# Mutating an antibody Fv against a Streptomyces carrier domain

The most distinctive residue of the site was a serine, set just after an aspartate at the start of a helix. In carrier domains, the serine of this motif usually bears the phosphopantetheine arm. The target was a carrier domain-containing protein from Streptomyces, and the binder was an antibody Fv. Every structure and binding outcome described here was computed rather than measured.

Target sequence: MTTHVDEARADLAAKVIRSLEVVLRKDLAEATAQTKLFEELGLDSTSVLELLMTLEDDHGIEIDPETLEPEHLETVGAVCAFIEASAGPGAAG

Starting design: VH: EVQLVQSGAEVKKPGSSVKVSCKASGGSFRLSPMSWVRQAPGQGLEWMGGIIPLFDAINYAQKFQGRVTITADESTSTAYMELSSLRSEDTAVYYCARFDFFKRKSWASWGQGTLVTVSS VL: NFMLTQPHSVSESPGKTVTISCTRSSGIIDNFYVYWYQQRPGSAPTTVIYRNNKRPSGVPDRFSGSIDSSSNSASLTISGLKTEDEADYYCQSSEHSPERAVFGGGTKLTVL

Co-folded model of the target and the binder:
Amino acid sequence: MTTHVDEARADLAAKVIRSLEVVLRKDLAEATAQTKLFEELGLDSTSVLELLMTLEDDHGIEIDPETLEPEHLETVGAVCAFIEASAGPGAAG
Amino acid sequence: EVQLVQSGAEVKKPGSSVKVSCKASGGSFRLSPMSWVRQAPGQGLEWMGGIIPLFDAINYAQKFQGRVTITADESTSTAYMELSSLRSEDTAVYYCARFDFFKRKSWASWGQGTLVTVSS
Amino acid sequence: NFMLTQPHSVSESPGKTVTISCTRSSGIIDNFYVYWYQQRPGSAPTTVIYRNNKRPSGVPDRFSGSIDSSSNSASLTISGLKTEDEADYYCQSSEHSPERAVFGGGTKLTVL
């Protein structure tokens, strides 16, 4: 049974995956929350910058560069968890 | 705005090393790619390598692999480029350049350049 | 490895329009952003176009950038040329595996 929290997470994951598709210029139909950004998708320093800009430009998601750590970019799910934690309770963008 | 201030000009002998610093202010040092680019007299721009400080993710142009070392110190917001085994062909102005995405400013800011002269 | 090819020089009269090309030798130019830098004699480069066609604040709107997928090239267009536009212009693009940046050979713009 899906809760409102589960739906919000699924929506966020879709936005992250869509942004990754834009940045990498390829379909990521098999991407999941467990998909690894660097090891599986080939994200690099330029792609990180483009991902962050794309999240903001296309989805209104702002990343605080002073609190971002490498583990937050390990998987799609980790990105989602970081964004949710940064937004705080009740923030539905 | 982002400012990049580089260390001063240097005169070096062949076979020695040079270490150029680039101190950044403004923007986010951690997530901004920092590149090193050189320009020999009368020549074009040549990428040497770069770093994204948060990841300590370092890439070198193949031409300089083995002679260049790029590092960053987050505590001082300073990047470094060291070029070893200098020869006269390394005489150039060395630039740092930083891409800063903070507040939708995603273009390169350039340091003022550091002239390195290699002569006997 | 890929190259970016620019004309060595272009010239045009004040008030006219010039276009500087930047052709990518391998890989698809659309897959990577193109940047344009202006360098006046004795000065550090400055960015005049980023992400293909965007201008930093303070850069006049007479500077524009474009991509032509069919020729695998980018262009910098400067309209309403002024004598202060006389400079060297460099394009830059990249690739991701391995990560690297490549500059074009540069174009000397003369305004006569």
């Amino acid at each position: 049974m899906t809760t409102h929290v589960d739906e919000a997470r699924a929506d966020l994951a879709a936005k992250v995956i869509r942004s990754l598709e834009v940045v990498l210029r390829k379909d990521l139909a098999e991407a999941t929350a467990q998909t690894k950004l660097f090891e599986e998708l080939g994200l690099d320093s330029t792609s990180v910058l483009e991902l962050l800009m794309t999240l903001e430009d296309d989805h209104g998601i702002e990343i605080d560069p002073e609190t971002l750590e490498p583990e937050h970019l390990e998987t799609v799910g980790a990105v989602c968890a970081f964004i949710e934690a940064s937004a705080g309770p009740g923030a539905a963008g | 705005e982002v400012q990049l201030v580089q260390s001063g000009a240097e005169v070096k002998k062949p076979g020695s090393s040079v270490k150029v610093s680039c101190k950044a202010s403004g923007g986010s040092f951690r997530l901004s790619p920092m590149s090193w680019v050189r320009q020999a007299p009368g020549q074009g721009l040549e990428w040497m390598g770069g770093i994204i400080p948060l990841f300590d993710a370092i890439n070198y142009a193949q031409k300089f692999q083995g002679r260049v070392t790029i590092t960053a110190d987050e505590s001082t917001s300073t990047a470094y480029m060291e070029l070893s085994s200098l020869r006269s062909e390394d005489t150039a102005v060395y630039y740092c350049a930083r891409f800063d995405f903070f507040k939708r400013k995603s273009w390169a800011s350039w340091g003022q350049g550091t002239l390195v002269t290699v002569s006997s | 490895n890929f190259m970016l090819t620019q004309p060595h020089s272009v010239s045009e009269s004040p008030g006219k329009t010039v276009t500087i090309s930047c052709t990518r030798s391998s890989g698809i130019i659309d897959n990577f952003y193109v940047y344009w830098y202006q360098q006046r004699p004795g000065s550090a480069p400055t960015t005049v176009i980023y992400r293909n066609n965007k201008r930093p604040s303070g850069v006049p709107d007479r500077f524009s950038g474009s991509i032509d997928s069919s020729s695998n090239s980018a262009s910098l267009t400067i309209s309403g040329l002024k004598t202060e536009d006389e400079a060297d212009y460099y394009c830059q693009s990249s690739e991701h595996s391995p990560e690297r940046a490549v500059f074009g050979g540069g174009t000397k713009l003369t305004v006569l």

Binder residues are marked HC (heavy chain) or LC (light chain), and unmarked residues belong to the target. Numbering runs sequentially along each chain. Each design was made from, and compared with, the best so far, called the incumbent.

## 1. HC I52T/LC E99K

The predicted effect of HC I52T/LC E99K on binding was strongly unfavorable. HC I52 had rested against the motif serine, S45, while LC E99 had hydrogen-bonded to S45 and T46 despite lying near the acidic D44. The mutant could not be placed reliably on the target. Lysine may have failed to replace a hydrogen-bond acceptor, but neither mutation was tested alone. The starting design remained the incumbent.

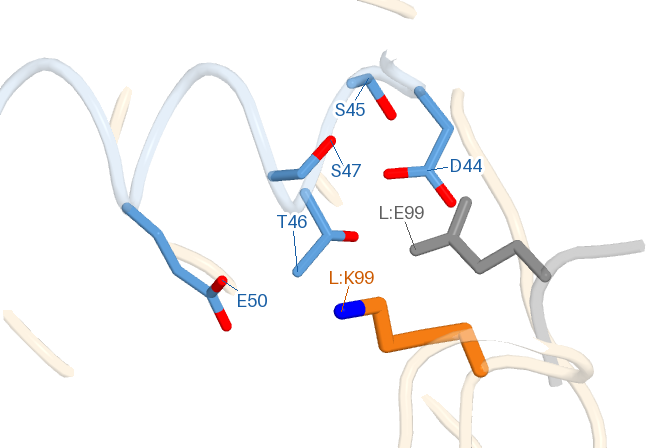
LC E99K is shown near D44, S45 and T46, with the old side chain gray, the new one orange and target residues blue. The close-ups each come from a single predicted structure, whose polar contacts are dashed; a bond that most other predictions lack is treated as absent in the text.

## 2. LC E99D

On this prediction, LC E99D would leave binding about the same. The shorter acid kept a hydrogen bond to T46 and stayed near the like charge of D44, but no longer bonded to S45. Elsewhere, HC R104 lost its salt bridge to D57. Either carboxylate seemed adequate here, and the incumbent was retained.

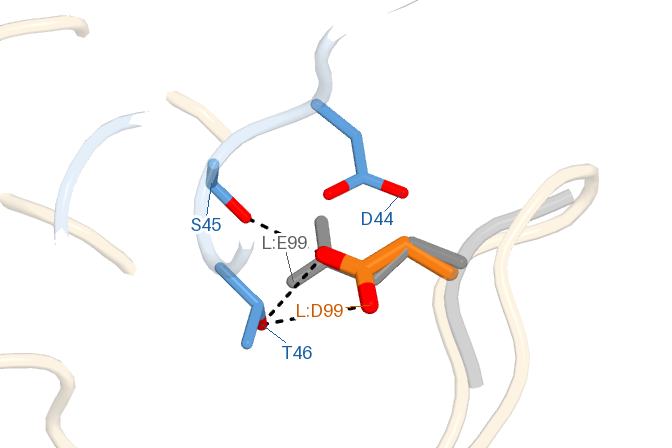
LC E99D is shown with D44, S45 and T46.

## 3. HC L31V

With HC L31V, the binder was expected to hold the target more avidly. Valine lay against P65 and L68, as leucine had. HC S28 gained a hydrogen bond to E66, while HC R30 lost its bond to the P65 backbone and HC R104 its salt bridge to E56. These mixed changes did not explain the gain. The design became the incumbent.

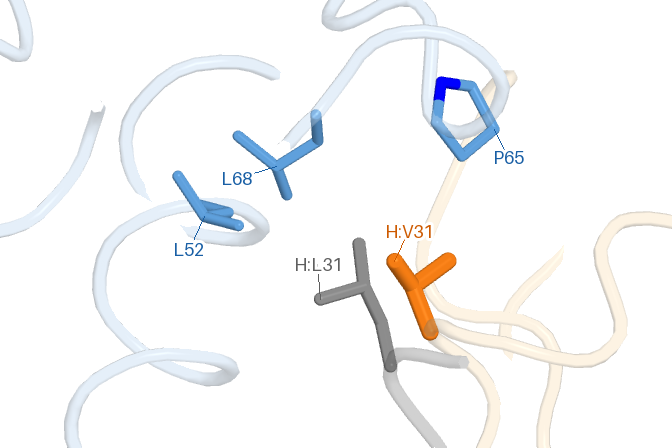
HC L31V is shown with L52, P65 and L68.

## 4. HC F102M

HC F102M was computed to be highly unfavorable for binding. Phenylalanine had covered a hydrophobic patch formed by L52, I63 and P65, whereas methionine reached only L52. A flexible, unbranched chain probably filled this patch poorly, even though it was nonpolar. The mutation was discarded.

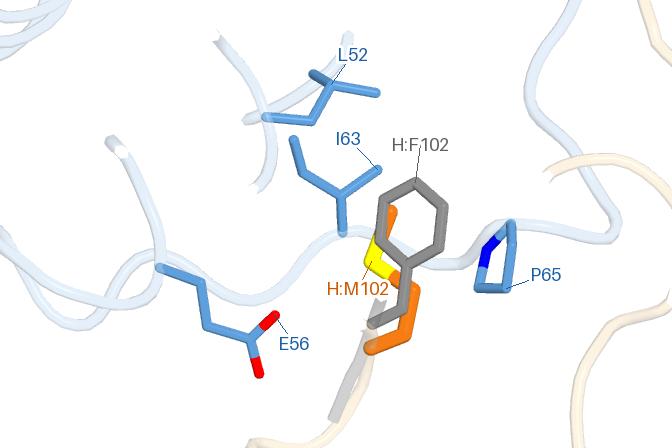
HC F102M is shown with L52, E56, I63 and P65.

## 5. HC P33R

As modelled, HC P33R would make binding stronger. Proline had touched L49, and arginine instead formed a hydrogen bond to T46. The long polar side chain may have suited the hydroxyl-bearing start of this helix, although removing proline could also have relaxed the binder's backbone. The mutation was carried forward.

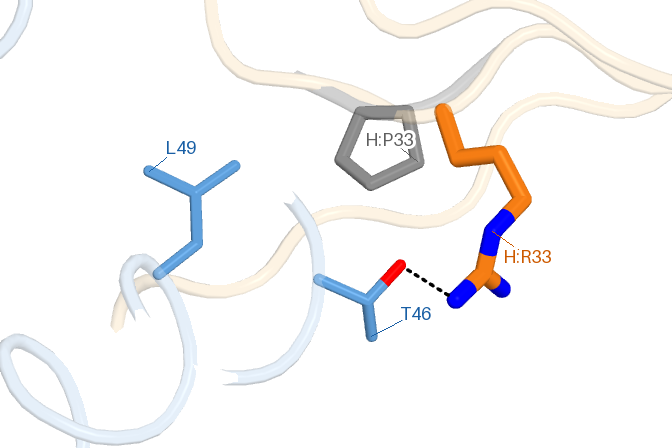
HC P33R is shown with T46 and L49.

## 6. HC S28G/HC R30G/LC S97V

With HC S28G/HC R30G/LC S97V, the binder was predicted to bind less avidly. HC G28 bonded to E66 through its backbone but gave up contact with P65. HC G30 lost the arginine's salt bridge to E69 and hydrogen bond to the L68 backbone. LC S97 had only grazed D44, and valine found no lasting partner. The glycines may also have loosened their loop, but the cost could not be assigned to any one mutation. None was kept.

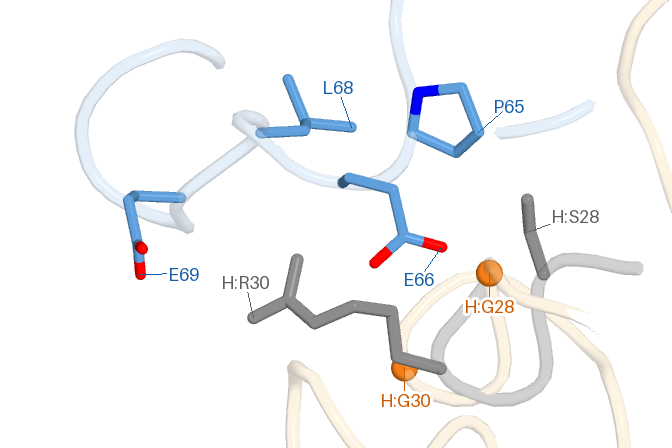
HC S28G/HC R30G is shown with P65, E66, L68 and E69.

## 7. HC I52V/LC P98A/LC E99D

The modelled effect of HC I52V/LC P98A/LC E99D was favorable. HC V52 still touched S45 but withdrew from T46 and L49. LC A98 lay against T46 and made a backbone hydrogen bond to D44, where proline, which lacks an amide hydrogen, had made no stable contact. LC D99, though close to D44, bonded to T46 and to the backbone of S45 and T46. LC S97 also gained a bond to D44, and LC Y33 met E50.

Since LC E99D alone had been neutral in an earlier background, the gain probably required one or both of its companions. All three mutations entered the incumbent.

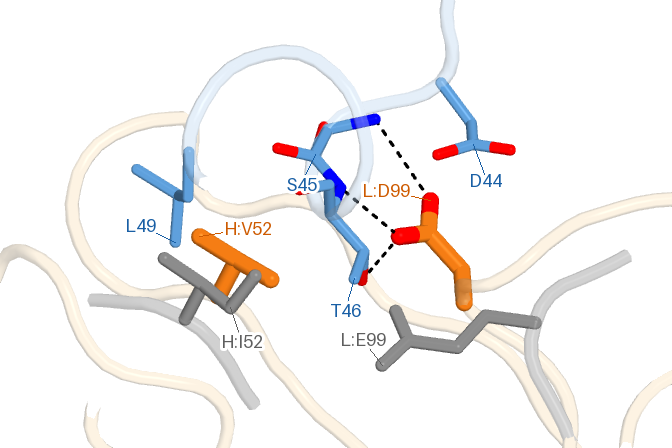
LC E99D and HC I52V are shown with D44, S45, T46 and L49.

## 8. HC V52Y/HC F101R/HC F102H

On this prediction, HC V52Y/HC F101R/HC F102H would make binding much weaker. HC V52 had touched S45, HC F101 had lain across T46, L49 and E50, and HC F102 had covered L52 and P65. No dependable arrangement of the mutant complex emerged. Polar replacements may have suited the hydrophobic surface badly, and tyrosine may have crowded S45, but these effects were not separated. The incumbent stood.

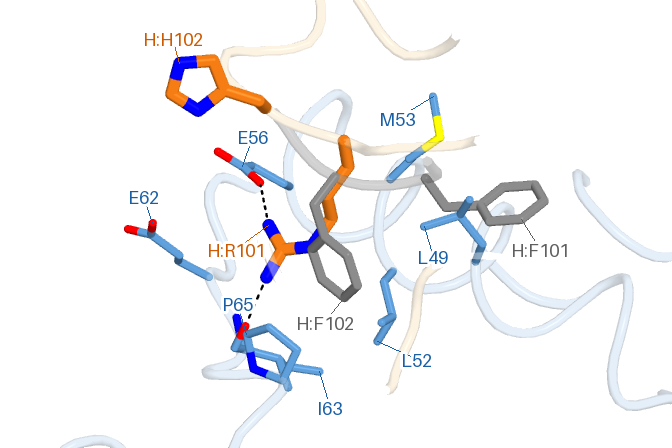
HC F101R/HC F102H is shown with target residues including L49, L52, M53 and P65.

## 9. HC R30S/HC S106H

With HC R30S/HC S106H, the binder was expected to bind much as before. HC S30 lost the arginine's links to L68 and E69, while HC H106 touched M53 as serine had. The bond from HC R33 to T46 also disappeared. Unless histidine compensated for them, these polar contacts appeared to contribute little. Neither mutation was adopted.

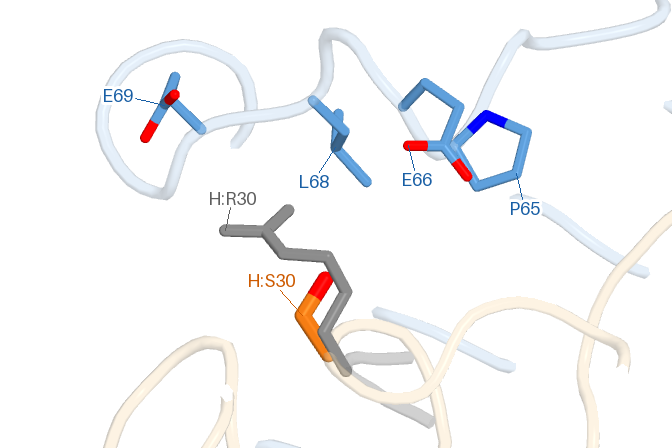
HC R30S is shown with P65, E66, L68 and E69.

## 10. LC N31D

LC N31D had essentially no predicted effect on binding. Asparagine had only brushed R25, and aspartate made no persistent contact with the target. An acid might in principle have paired with that arginine, but no salt bridge formed, perhaps because both charges were well solvated. The incumbent was unchanged.

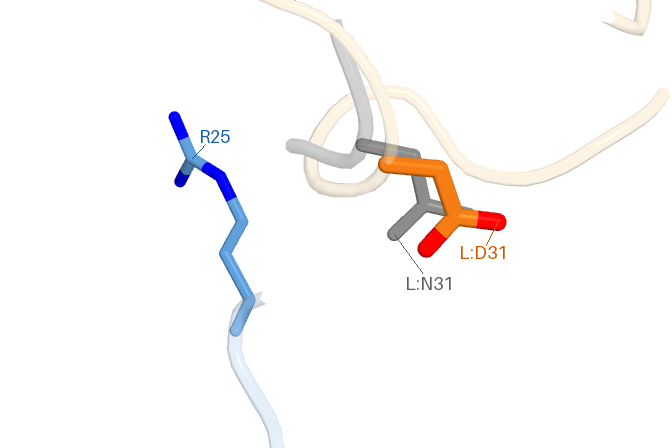
LC N31D is shown with R25.

## 11. HC F102L/HC S106R

By this calculation, HC F102L/HC S106R would strengthen binding. HC L102 kept the phenylalanine's contacts with L52 and P65 and also reached I63. HC R106 preserved the contact with M53 and added salt bridges to E56 and D57. A branched aliphatic residue plausibly fitted the hydrophobic patch, while a long cation complemented the acidic end of the helix. Their separate contributions were unknown, and both were carried forward.

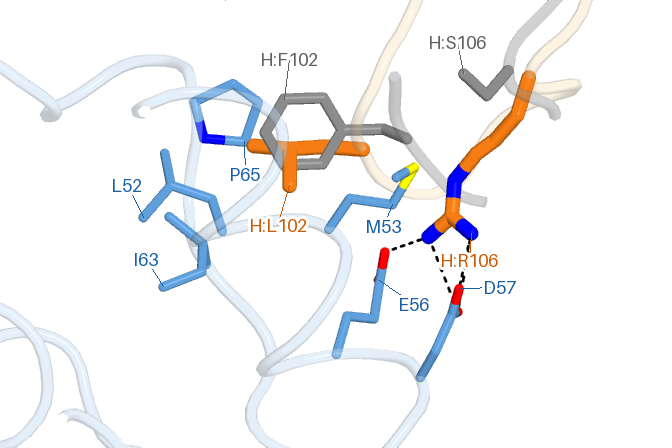
HC F102L/HC S106R is shown with L52, M53, E56, D57, I63 and P65.

## 12. HC F55V

With HC F55V, the modelled binder held the target far less avidly. The phenyl ring had nestled among F38, S45, V48, P70 and L73, and valine retained only S45. A new hydrogen bond from LC D99 to S45 did not make up the difference. Valine was presumably too short to fill this largely hydrophobic pocket, and the design was set aside.

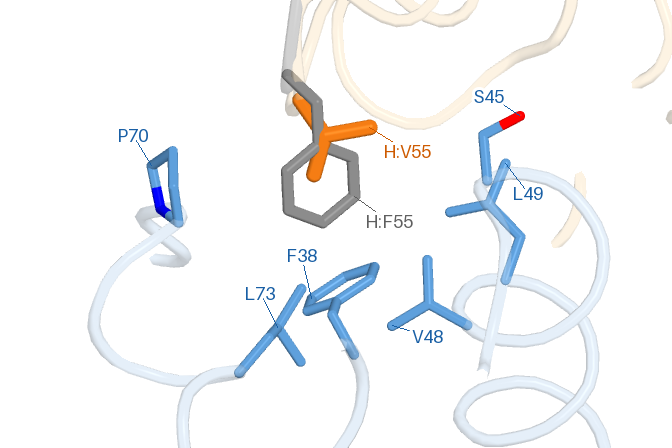
HC F55V is shown with F38, S45, V48, L49, P70 and L73.

## 13. HC V52T/LC R51V

HC V52T/LC R51V was computed to be roughly neutral. HC T52 added a hydrogen bond to S45 but lost contact with L49. LC V51 stayed against M53 but lacked the arginine's salt bridge to D57. Nearby, LC D99 gained a bond to S45, and HC R33 lost its bond to T46. The changes may have cancelled, or each may have been small, with HC R106 still pairing with D57. The incumbent was retained.

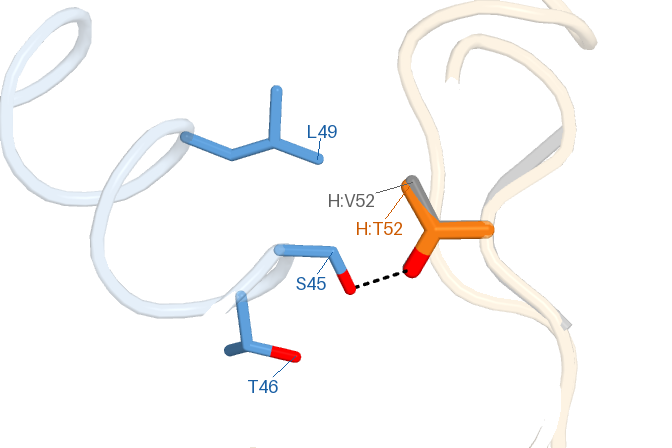
HC V52T is shown with S45, T46 and L49.

## 14. HC F55N/HC K103N/LC N31T

On this prediction, HC F55N/HC K103N/LC N31T would greatly weaken binding. HC N55 exchanged the ring's pocket contacts for a hydrogen bond to S45. HC N103 kept a backbone bond to E56 but lost the salt bridge to E62, and LC T31 merely skimmed R25, where asparagine had made a backbone bond. Given the result for HC F55V, the emptied pocket was a likely contributor, though it was not isolated here. The mutations were dropped.

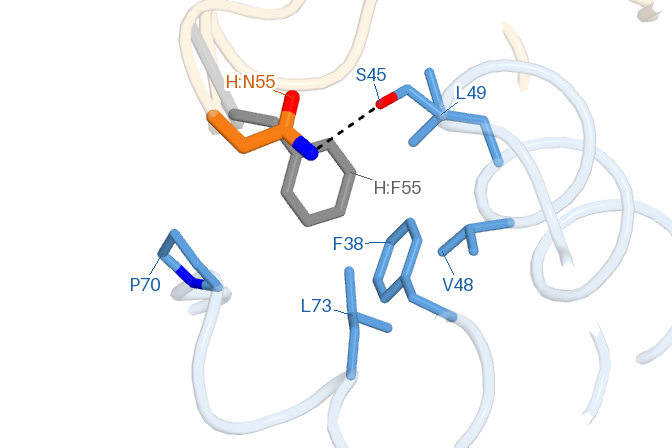
HC F55N is shown with F38, S45, V48, L49, P70 and L73.

## 15. HC F55L/HC F101Y

With HC F55L/HC F101Y, the binder was expected to engage the target less avidly. HC L55 reached S45 and P70 but not F38, V48 or L73. HC Y101 remained on L49 and E50 but left T46, and LC S97 lost its bond to D44. Leucine seemed only a partial substitute for the ring, although the tyrosine hydroxyl might also have carried a cost. The incumbent stood.

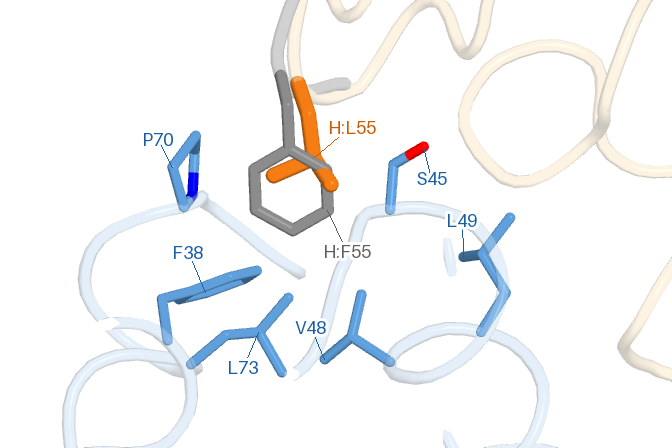
HC F55L is shown with F38, S45, V48, L49, P70 and L73.

## 16. HC R30F/HC R106K

HC R30F/HC R106K made no appreciable difference to predicted binding. HC F30 had only a glancing contact with L68, in place of the arginine's bonds to L68 and E69. HC K106 reproduced the contact with M53 and the salt bridges to E56 and D57. The simplest reading was that HC R30 was dispensable and that either long cation served at HC 106. Neither mutation was kept.

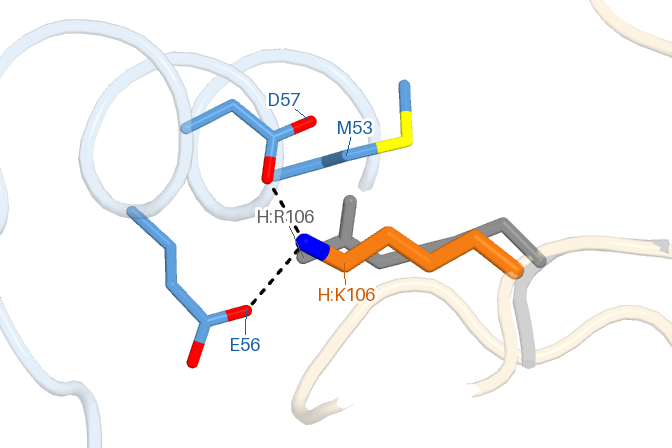
HC R106K is shown with M53, E56 and D57.

## 17. HC R33Y

As modelled, HC R33Y would make binding weaker. Tyrosine leaned against T46 without the arginine's hydrogen bond. HC F101 and LC A98 both lost contact with T46, and LC D30 lost its backbone bond to R25. Because the arginine's bond had vanished in designs 9 and 13 without evident cost, disturbance of neighboring residues by the rigid ring seemed the likelier cause. The mutation was discarded.

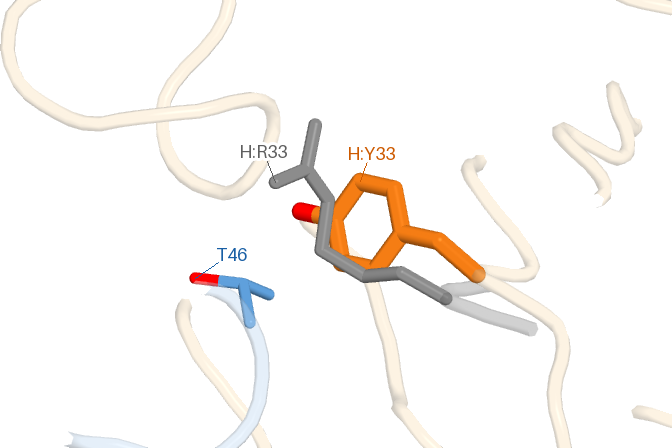
HC R33Y is shown with T46.

## The best design and the preferences of the target

Design 11 was the best overall and was predicted to bind far better than the starting Fv. It carried HC L31V/P33R/I52V/F102L/S106R and LC P98A/E99D, and its interface was modelled with confidence.

Final design: VH: EVQLVQSGAEVKKPGSSVKVSCKASGGSFRVSRMSWVRQAPGQGLEWMGGIVPLFDAINYAQKFQGRVTITADESTSTAYMELSSLRSEDTAVYYCARFDFLKRKRWASWGQGTLVTVSS VL: NFMLTQPHSVSESPGKTVTISCTRSSGIIDNFYVYWYQQRPGSAPTTVIYRNNKRPSGVPDRFSGSIDSSSNSASLTISGLKTEDEADYYCQSSEHSADRAVFGGGTKLTVL

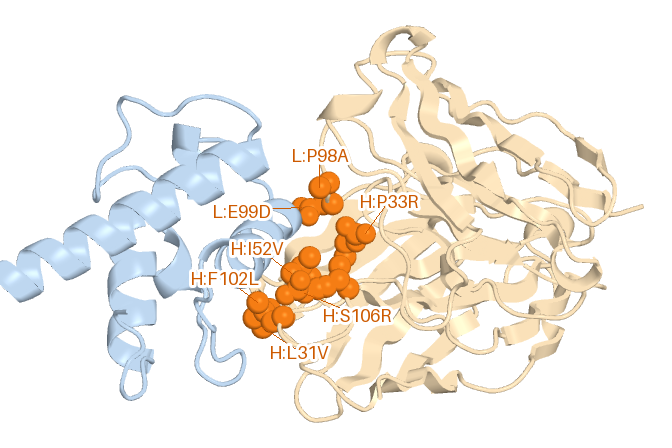
The whole final complex is shown with the target pale blue, the binder pale orange and the side chains that differ from the start as orange spheres.

The predictions favored a closely fitted hydrophobic center. This meant phenylalanine at HC 55, in the pocket lined by F38, V48, P70 and L73, and leucine or phenylalanine at HC 102, over L52, I63 and P65. Valine was preferred to leucine at HC 31, beside P65. HC F101 lay across L49, and its replacements fared poorly, though always in company with other mutations.

Around this center, the predictions favored polar complementarity. Near D44, S45 and T46, the preferred combination was arginine at HC 33, a small branched residue at HC 52, alanine with its free backbone amide at LC 98, and a carboxylate at LC 99. Near E56 and D57, it was arginine or lysine at HC 106. The salt bridges of HC R30 and LC R51 appeared dispensable.

The changes to avoid, on these predictions, were a smaller side chain at HC 55, methionine at HC 102 and tyrosine at HC 33. Combined mutations also argued, less directly, against lysine at LC 99 and against trading the central hydrophobic residues for polar ones.